How does a small protein grip a surface that is oily in the middle and charged at the rim? The target, a glycosyltransferase family 28 N-terminal domain-containing protein from Alphaproteobacteria, offers a helical patch rich in phenylalanine and methionine, bordered by arginines and a loop bearing a tryptophan. A binder has to cover the nonpolar groups while accommodating the polar ones.

Target sequence: MSGTVVAIWLGAGGAAHAASCLAAIREAHPGVRLILLTTPEGRREAGDLADICWPDGAARGPSGFLARMRRLSWASPSHIHDLEGSCMTRFLRFCVWPRPQWRLRAPF

Starting binder, a 67-residue minibinder: DVFEDIDELRRFFRRFFPEFRRIFSRRMLRLVLRQVVRNIARRHRRHRREAEAFLRELEEYMDRNWN

Structure prediction before any mutation:
């Protein structure tokens, strides 16, 4: 059964960090659909490295956060790779159901 | 195992509470916390009482420390 993995990157570490991590994710999950949750700028810089790109990862306010929570849960990924490592991206670990395997790949 | 999830979230929430207060209204943070604790309760069905007690703990912490 093919599955889905998500990478979350909002700009931390720059595009080189994102490109390196996305390549590693592709190698770790061959044949698995890769969704990049990012910003409009991140889509321009790295969006072609994923199969699907969601550019609303930094949308403001609690309604934006709830929308991300719901969409990530609906996608039901087997893994989420957090390339950002911010307070709010790390909080999503507790918010996504069913619980994916969570991998922190922050630049530092 | 429920206790590990609870301990991890407790430490995280307390450490980053100033950030949560900056981003959410009190009402909205309460709604988010209720959803998060429901997820813990679904994962640990035998421990629904513990999850509900934990939610009250988080809500009390939030109310006590909001200002």

Every structure and binding effect described here is computed, and however reasonable it looks, none has been measured. Each candidate is made from the best design so far, the incumbent, and compared with it. Replacements are always in the binder.

## Candidate 1

What does E8L, in the binder's first helix, do?

Prediction: Binding weakens. E8 forms a salt bridge with target R93 and lies against target F94. Leucine cannot pair with a charge, which may explain the loss, but the candidate has no reliable pose to inspect.

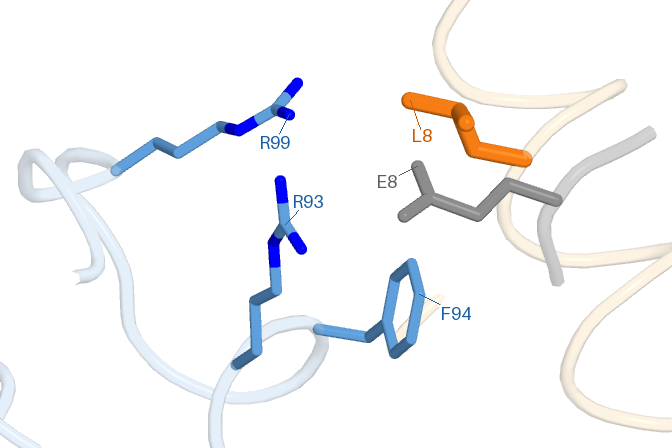
E8L near target R93, F94 and R99, with the old side chain gray, the new one orange and target residues blue. Here and below, any dashes link polar atoms that lie close in one sampled model; only those that persist from model to model count as bonds in the text.

## Candidate 2

How do E19D, F20D and I23A fare together in the first helix?

Prediction: The trio is predicted to weaken binding greatly. In the incumbent, E19 touches target C87, F20 covers C87, M88 and F91, and I23 meets M88. Stripping away nonpolar surface and putting a carboxylate against this oily patch is probably costly, though the new pose is uncertain and no single replacement can be blamed.

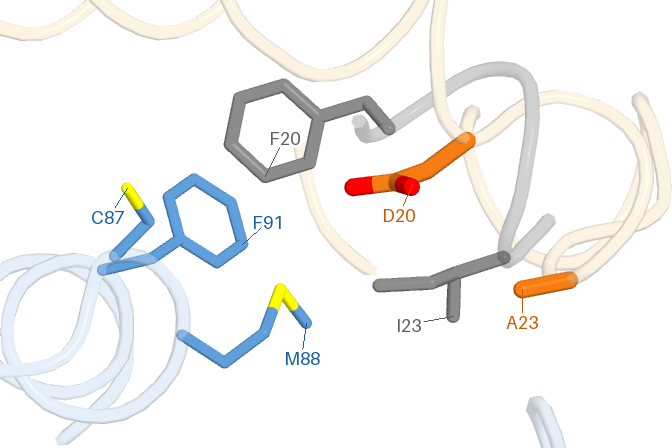
F20D and I23A beside target C87, M88 and F91.

## Candidate 3

What about an aromatic ring in place of the glutamate, E8F?

Prediction: Affinity falls, again without a trustworthy pose. A ring could in principle stack on target F94 or R93, but like leucine it gives up the salt bridge. Both results suggest that the charge matters here, so E8 stays.

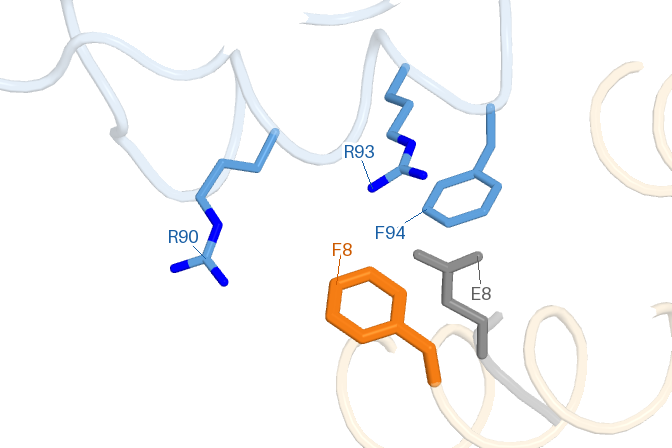
E8F with target R90, R93 and F94.

## Candidate 4

What follows from F12M, one helical turn along?

Prediction: Binding is weaker. F12 rests against target R90, F91 and F94. Methionine is also nonpolar, but it is flexible and lacks a flat face to lay against these side chains. That explanation is tentative, since the candidate cannot be placed with confidence.

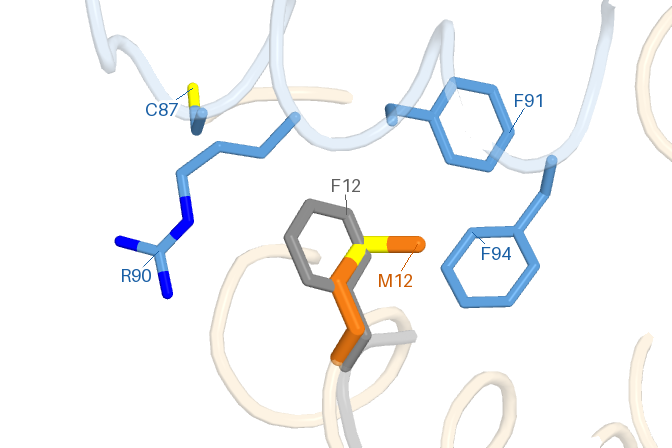
F12M among target C87, R90, F91 and F94.

## Candidate 5

What is the effect of Q35M, in the second helix?

Prediction: Affinity stays about level. Q35 leans on target M69, whereas M35 only grazes target L66. A more hydrophobic side chain seems to earn little when so little of it is buried, and Q35 is kept.

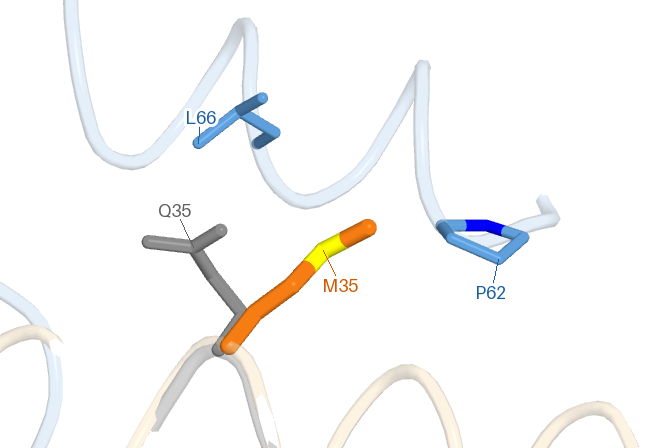
Q35M near target P62 and L66, with the old binder overlaid on the new pose.

## Candidate 6

How does the binder respond to F20L?

Prediction: Predicted affinity rises, and this candidate becomes the incumbent. L20 keeps the ring's contacts with target C87 and F91 but loses M88, while binder F24 and L29 now reach F91. A smaller side chain that is still nonpolar may let its neighbours settle around the target's ring.

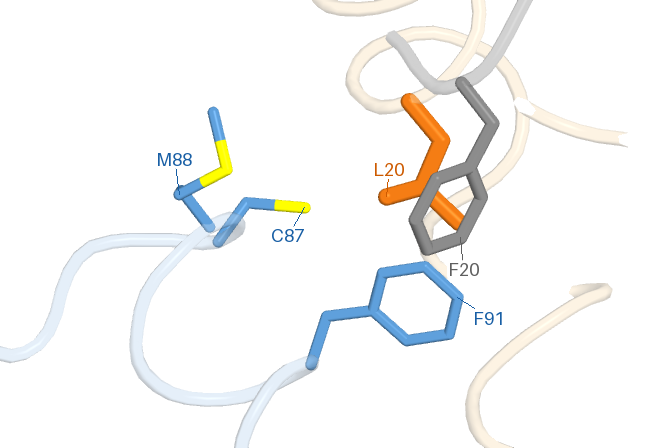
F20L facing target C87, M88 and F91.

## Candidate 7

What comes of V32L, in the second helix?

Prediction: It is predicted to strengthen binding greatly, and L32 is carried forward. Both valine and leucine sit against target F65 and F91. Elsewhere, binder F16 gains contact with target R90, and binder N39 adds a hydrogen bond to the backbone of target F94. Leucine reaches farther and favors a helix more than valine does, so it may fill the space better and steady the interface.

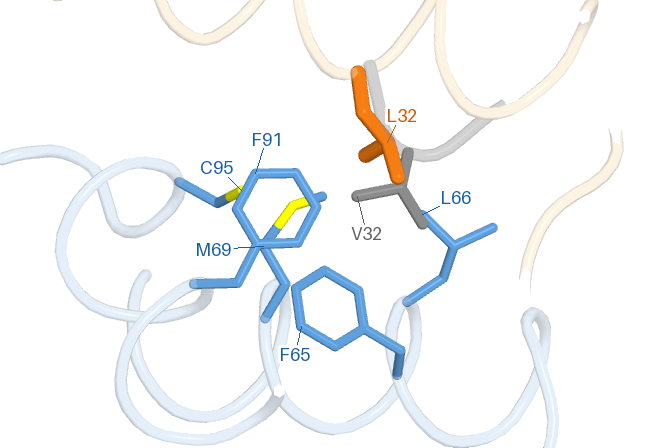
V32L with target F65, L66, M69, F91 and C95.

## Candidate 8

And R42I, farther along that helix?

Prediction: Affinity hardly moves. R42 lies against target W97, which I42 merely brushes, and binder N39 loses its bond to the F94 backbone. These losses make no clear difference, suggesting that position 42 is peripheral. The incumbent stands.

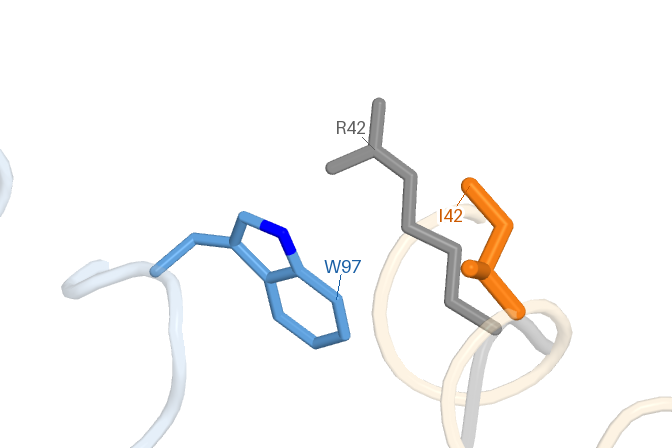
R42I next to target W97.

## Candidate 9

What happens with R43A, next door?

Prediction: Binding strengthens, making this the new incumbent. R43 touches target W97 and R99, placing two positive charges close together. A43 keeps the W97 contact without that repulsion. The relief appears to outweigh the loss of a salt bridge that binder E8 makes with R99 in the previous model.

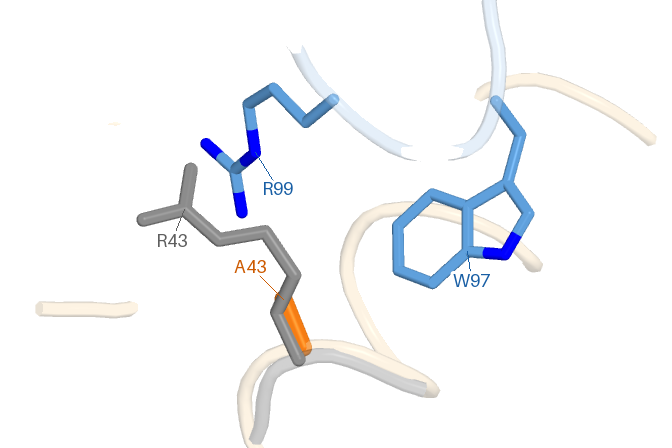
R43A beside target W97 and R99.

## Candidate 10

What does A43G do at the same position?

Prediction: Predicted affinity falls, so alanine stays. A43 sits against target W97, but glycine scarcely reaches it, and binder N39 loses its hydrogen bond to the backbone of target C95. The methyl group probably supplies useful packing, and glycine may also loosen the helix.

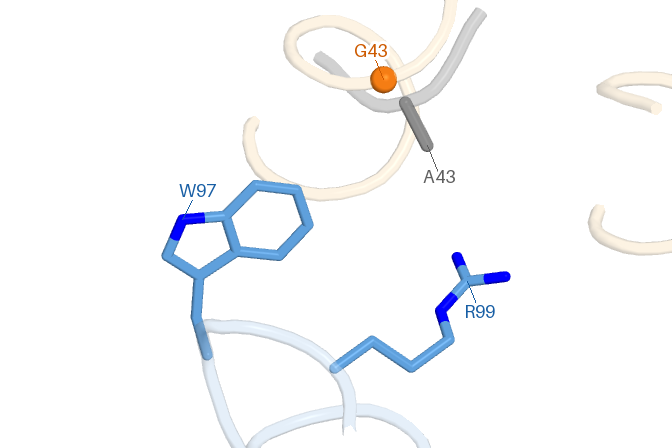
A43G near target W97 and R99.

## Candidate 11

How do M28F, L29F and R42L work together in the second helix?

Prediction: Binding weakens sharply. F28 still meets target P62 and L66, and F29 still meets F91, but L42 loses steady contact with W97. Binder F24 leaves target P62, and N39 loses its bonds to the F94 and C95 backbone. The bulky rings may push the helix out of position, although their effect cannot be separated from that of R42L.

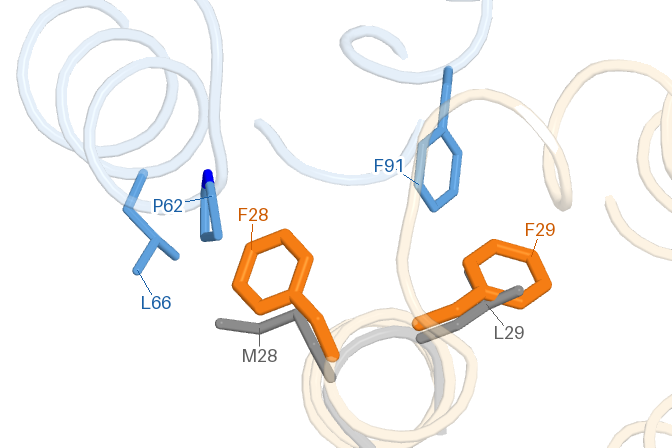
M28F and L29F against target P62, L66 and F91.

## Candidate 12

What results from combining F16Y, F24D and R42K?

Prediction: Affinity drops steeply, and the binder shifts on the target. F24, in the loop between the helices, covers target P62, F65, M88 and F91, whereas D24 makes no lasting contact. Y16 keeps target C87 but loses R90, and K42 lets go of W97. Trading a well-packed ring for a charge is a likely cause, though this combination cannot prove it.

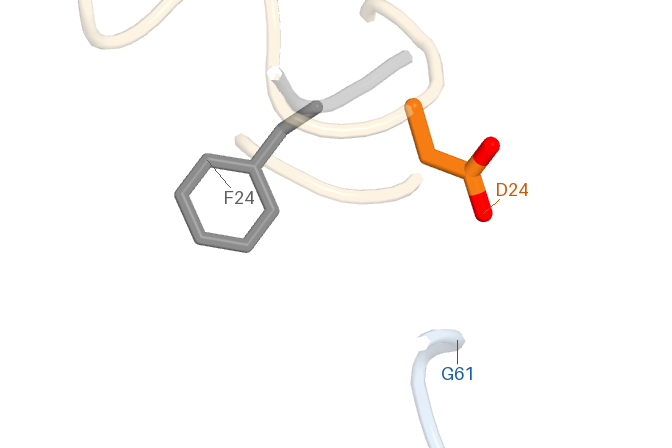
F24D near target G61, with the old binder overlaid on the new pose.

## Candidate 13

What does F16D do alone in the first helix?

Prediction: Affinity is essentially unchanged. F16 packs against target C87 and R90, while D16 keeps C87 and forms a salt bridge with R90. Charge pairing seems to compensate for the lost ring without surpassing it, so the incumbent remains.

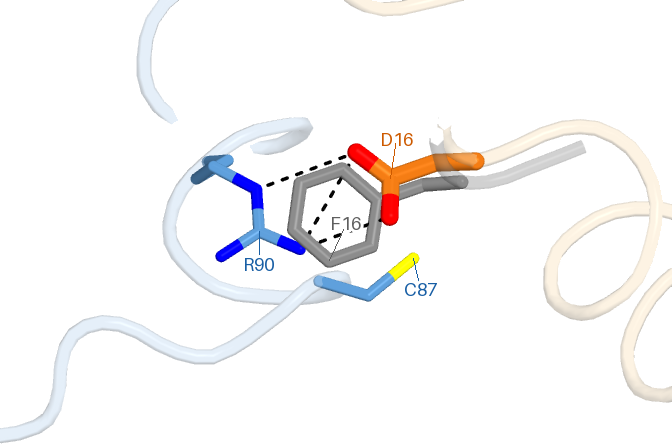
F16D with target C87 and R90.

## Candidate 14

How does N39V play out in the second helix?

Prediction: Predicted affinity falls a long way. N39 hydrogen-bonds to the backbone of target F94 and C95 and touches W97, and valine retains only the W97 contact. Packing is gained at binder positions 32, 35 and 36 and lost at 16, 24 and 28. The target's backbone probably needs a polar partner here, which valine's side chain cannot be.

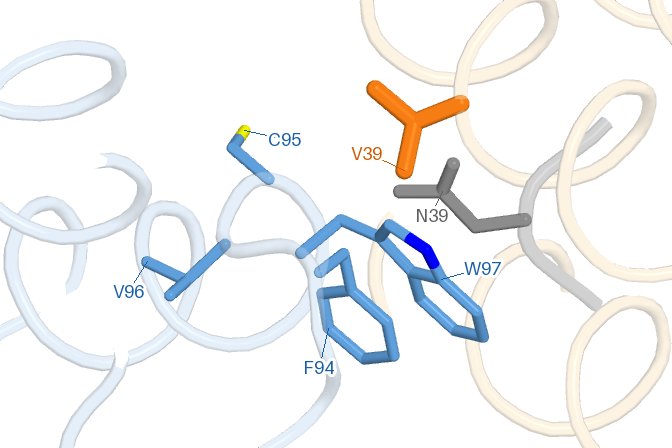
N39V beside target F94, C95, V96 and W97.

## Candidate 15

What happens when F16D is joined by M28L and V36A in the second helix?

Prediction: The combination is predicted to strengthen binding, and all three replacements enter the incumbent. D16 again pairs with target R90, L28 keeps methionine's contacts with P62 and L66, and A36 keeps F94 while releasing C95. Binder F12 gains target C87, and N39 adds a bond to the V96 backbone. Since F16D alone is neutral, the gain presumably involves the other replacements, perhaps through a closer fit, but neither is tested singly.

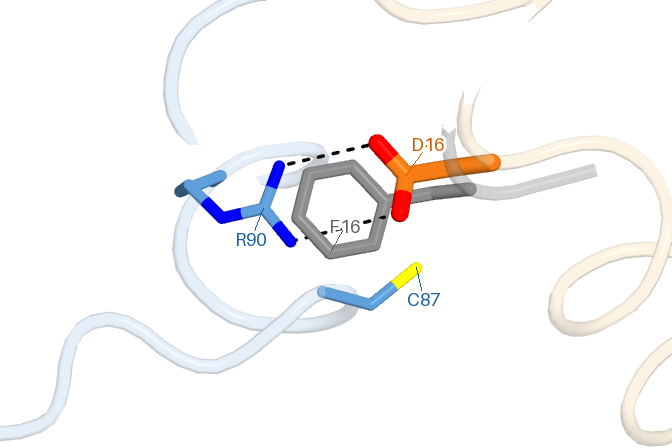
F16D, as part of this combination, near target C87 and R90.

## Candidate 16

What does F24K do in the binder's loop?

Prediction: Binding weakens. Lysine holds none of the ring's contacts with target P62, F65, M88 and F91. Binder F13 and L33 move onto F91 and L28 trades L66 for F65, evidently without making up the loss. As with aspartate, a charged side chain seems ill suited to this nonpolar hollow.

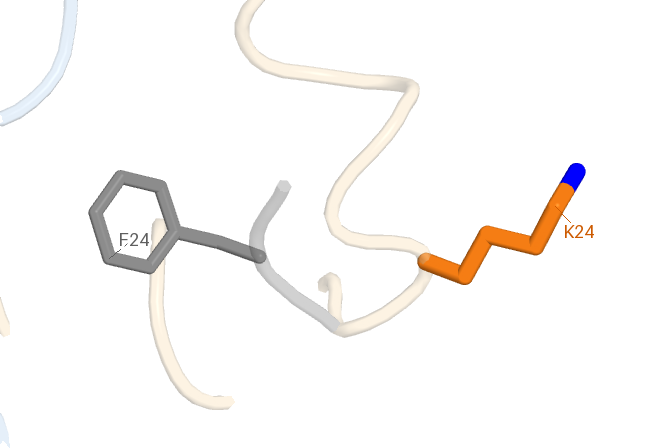
F24K, with the old binder overlaid on the new pose and no target residue near enough to draw.

## Candidate 17

And the larger aromatic ring of F24W?

Prediction: Affinity falls. W24 keeps target P62, F65 and M88 but misses F91. Binder F12, I23 and L28 also lose contact with target C87, G61 and L66, respectively. The hollow appears to select for size as well as nonpolar character, and F24 is retained.

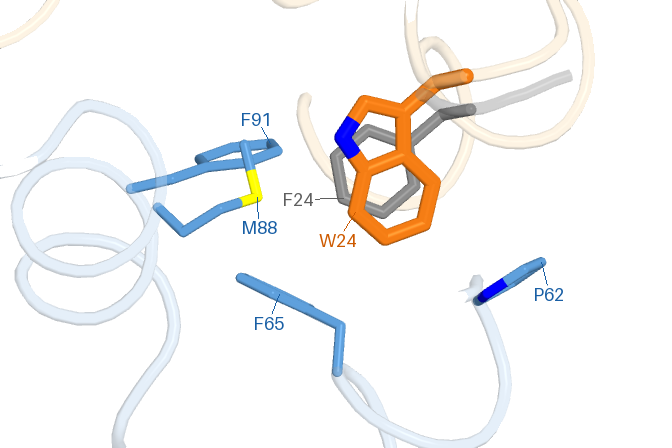
F24W among target P62, F65, M88 and F91.

## Candidate 18

How does F12L fare in the first helix?

Prediction: It is predicted to weaken binding. L12 keeps target R90 and F91 but loses the ring's contacts with C87 and F94. Binder D16 also loses its salt bridge with R90, while the surrounding packing rearranges. Taken with the methionine result, this suggests that position 12 needs a broad aromatic face.

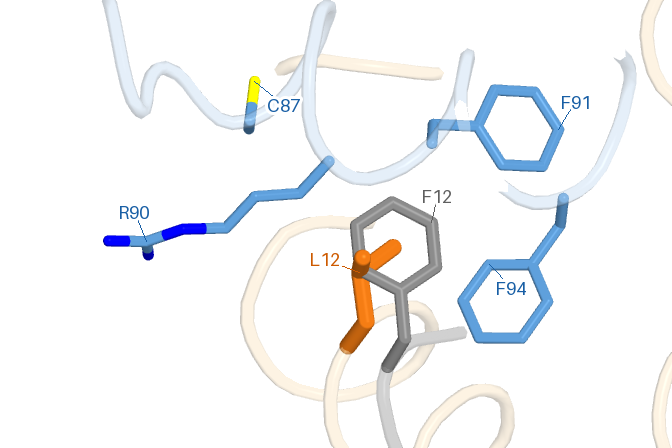
F12L with target C87, R90, F91 and F94.

## Candidate 19

What is the effect of Q35R in the second helix?

Prediction: Affinity is about the same. Q35 now only skims target C95, whereas arginine packs against M69 and C95 and hydrogen-bonds to S73 and the C95 backbone. Binder L32 loses M69 and N39 loses its V96 bond, so the gains and losses may cancel. Q35 stays.

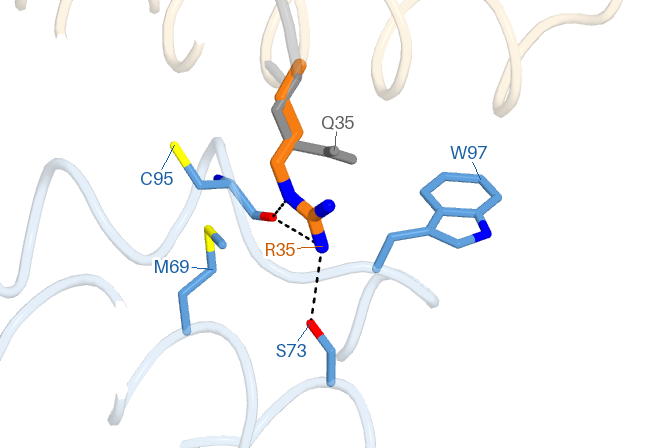
Q35R near target M69, S73, C95 and W97.

## The resulting design

Candidate 15 is the best overall, carrying F16D, F20L, M28L, V32L, V36A and R43A. Its modelled interface is confident, and its predicted affinity is far above that of the start.

Final sequence: DVFEDIDELRRFFRRDFPELRRIFSRRLLRLLLRQAVRNIARAHRRHRREAEAFLRELEEYMDRNWN

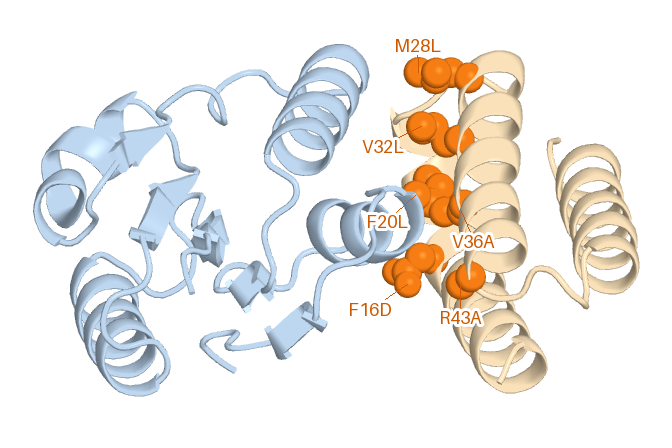
The final complex, with the target pale blue, the binder pale orange and side chains that differ from the start as orange spheres.

## What does this target want from a binder?

The predictions favor a closely fitted nonpolar core around target F65, M88, F91 and F94. Phenylalanine suits binder positions 12 and 24, and leucine suits 20 and 32. L28 and A36 fit too, though they are supported only as part of a combination.

At the rim, the predictions favor an acid at binder position 8 for target R93, asparagine at 39 for the backbone from F94 to V96, and alanine at 43 against W97. Position 16 accepts either a ring or an acid beside target R90, and positions 35 and 42 tolerate the single replacements tried.

The models argue against charges in the core, tryptophan at 24, nonaromatic side chains at 12, hydrophobic ones at 8 or 39, and either glycine or arginine at 43. Extra bulk at 28 and 29 is suspect, though it is never tested in isolation.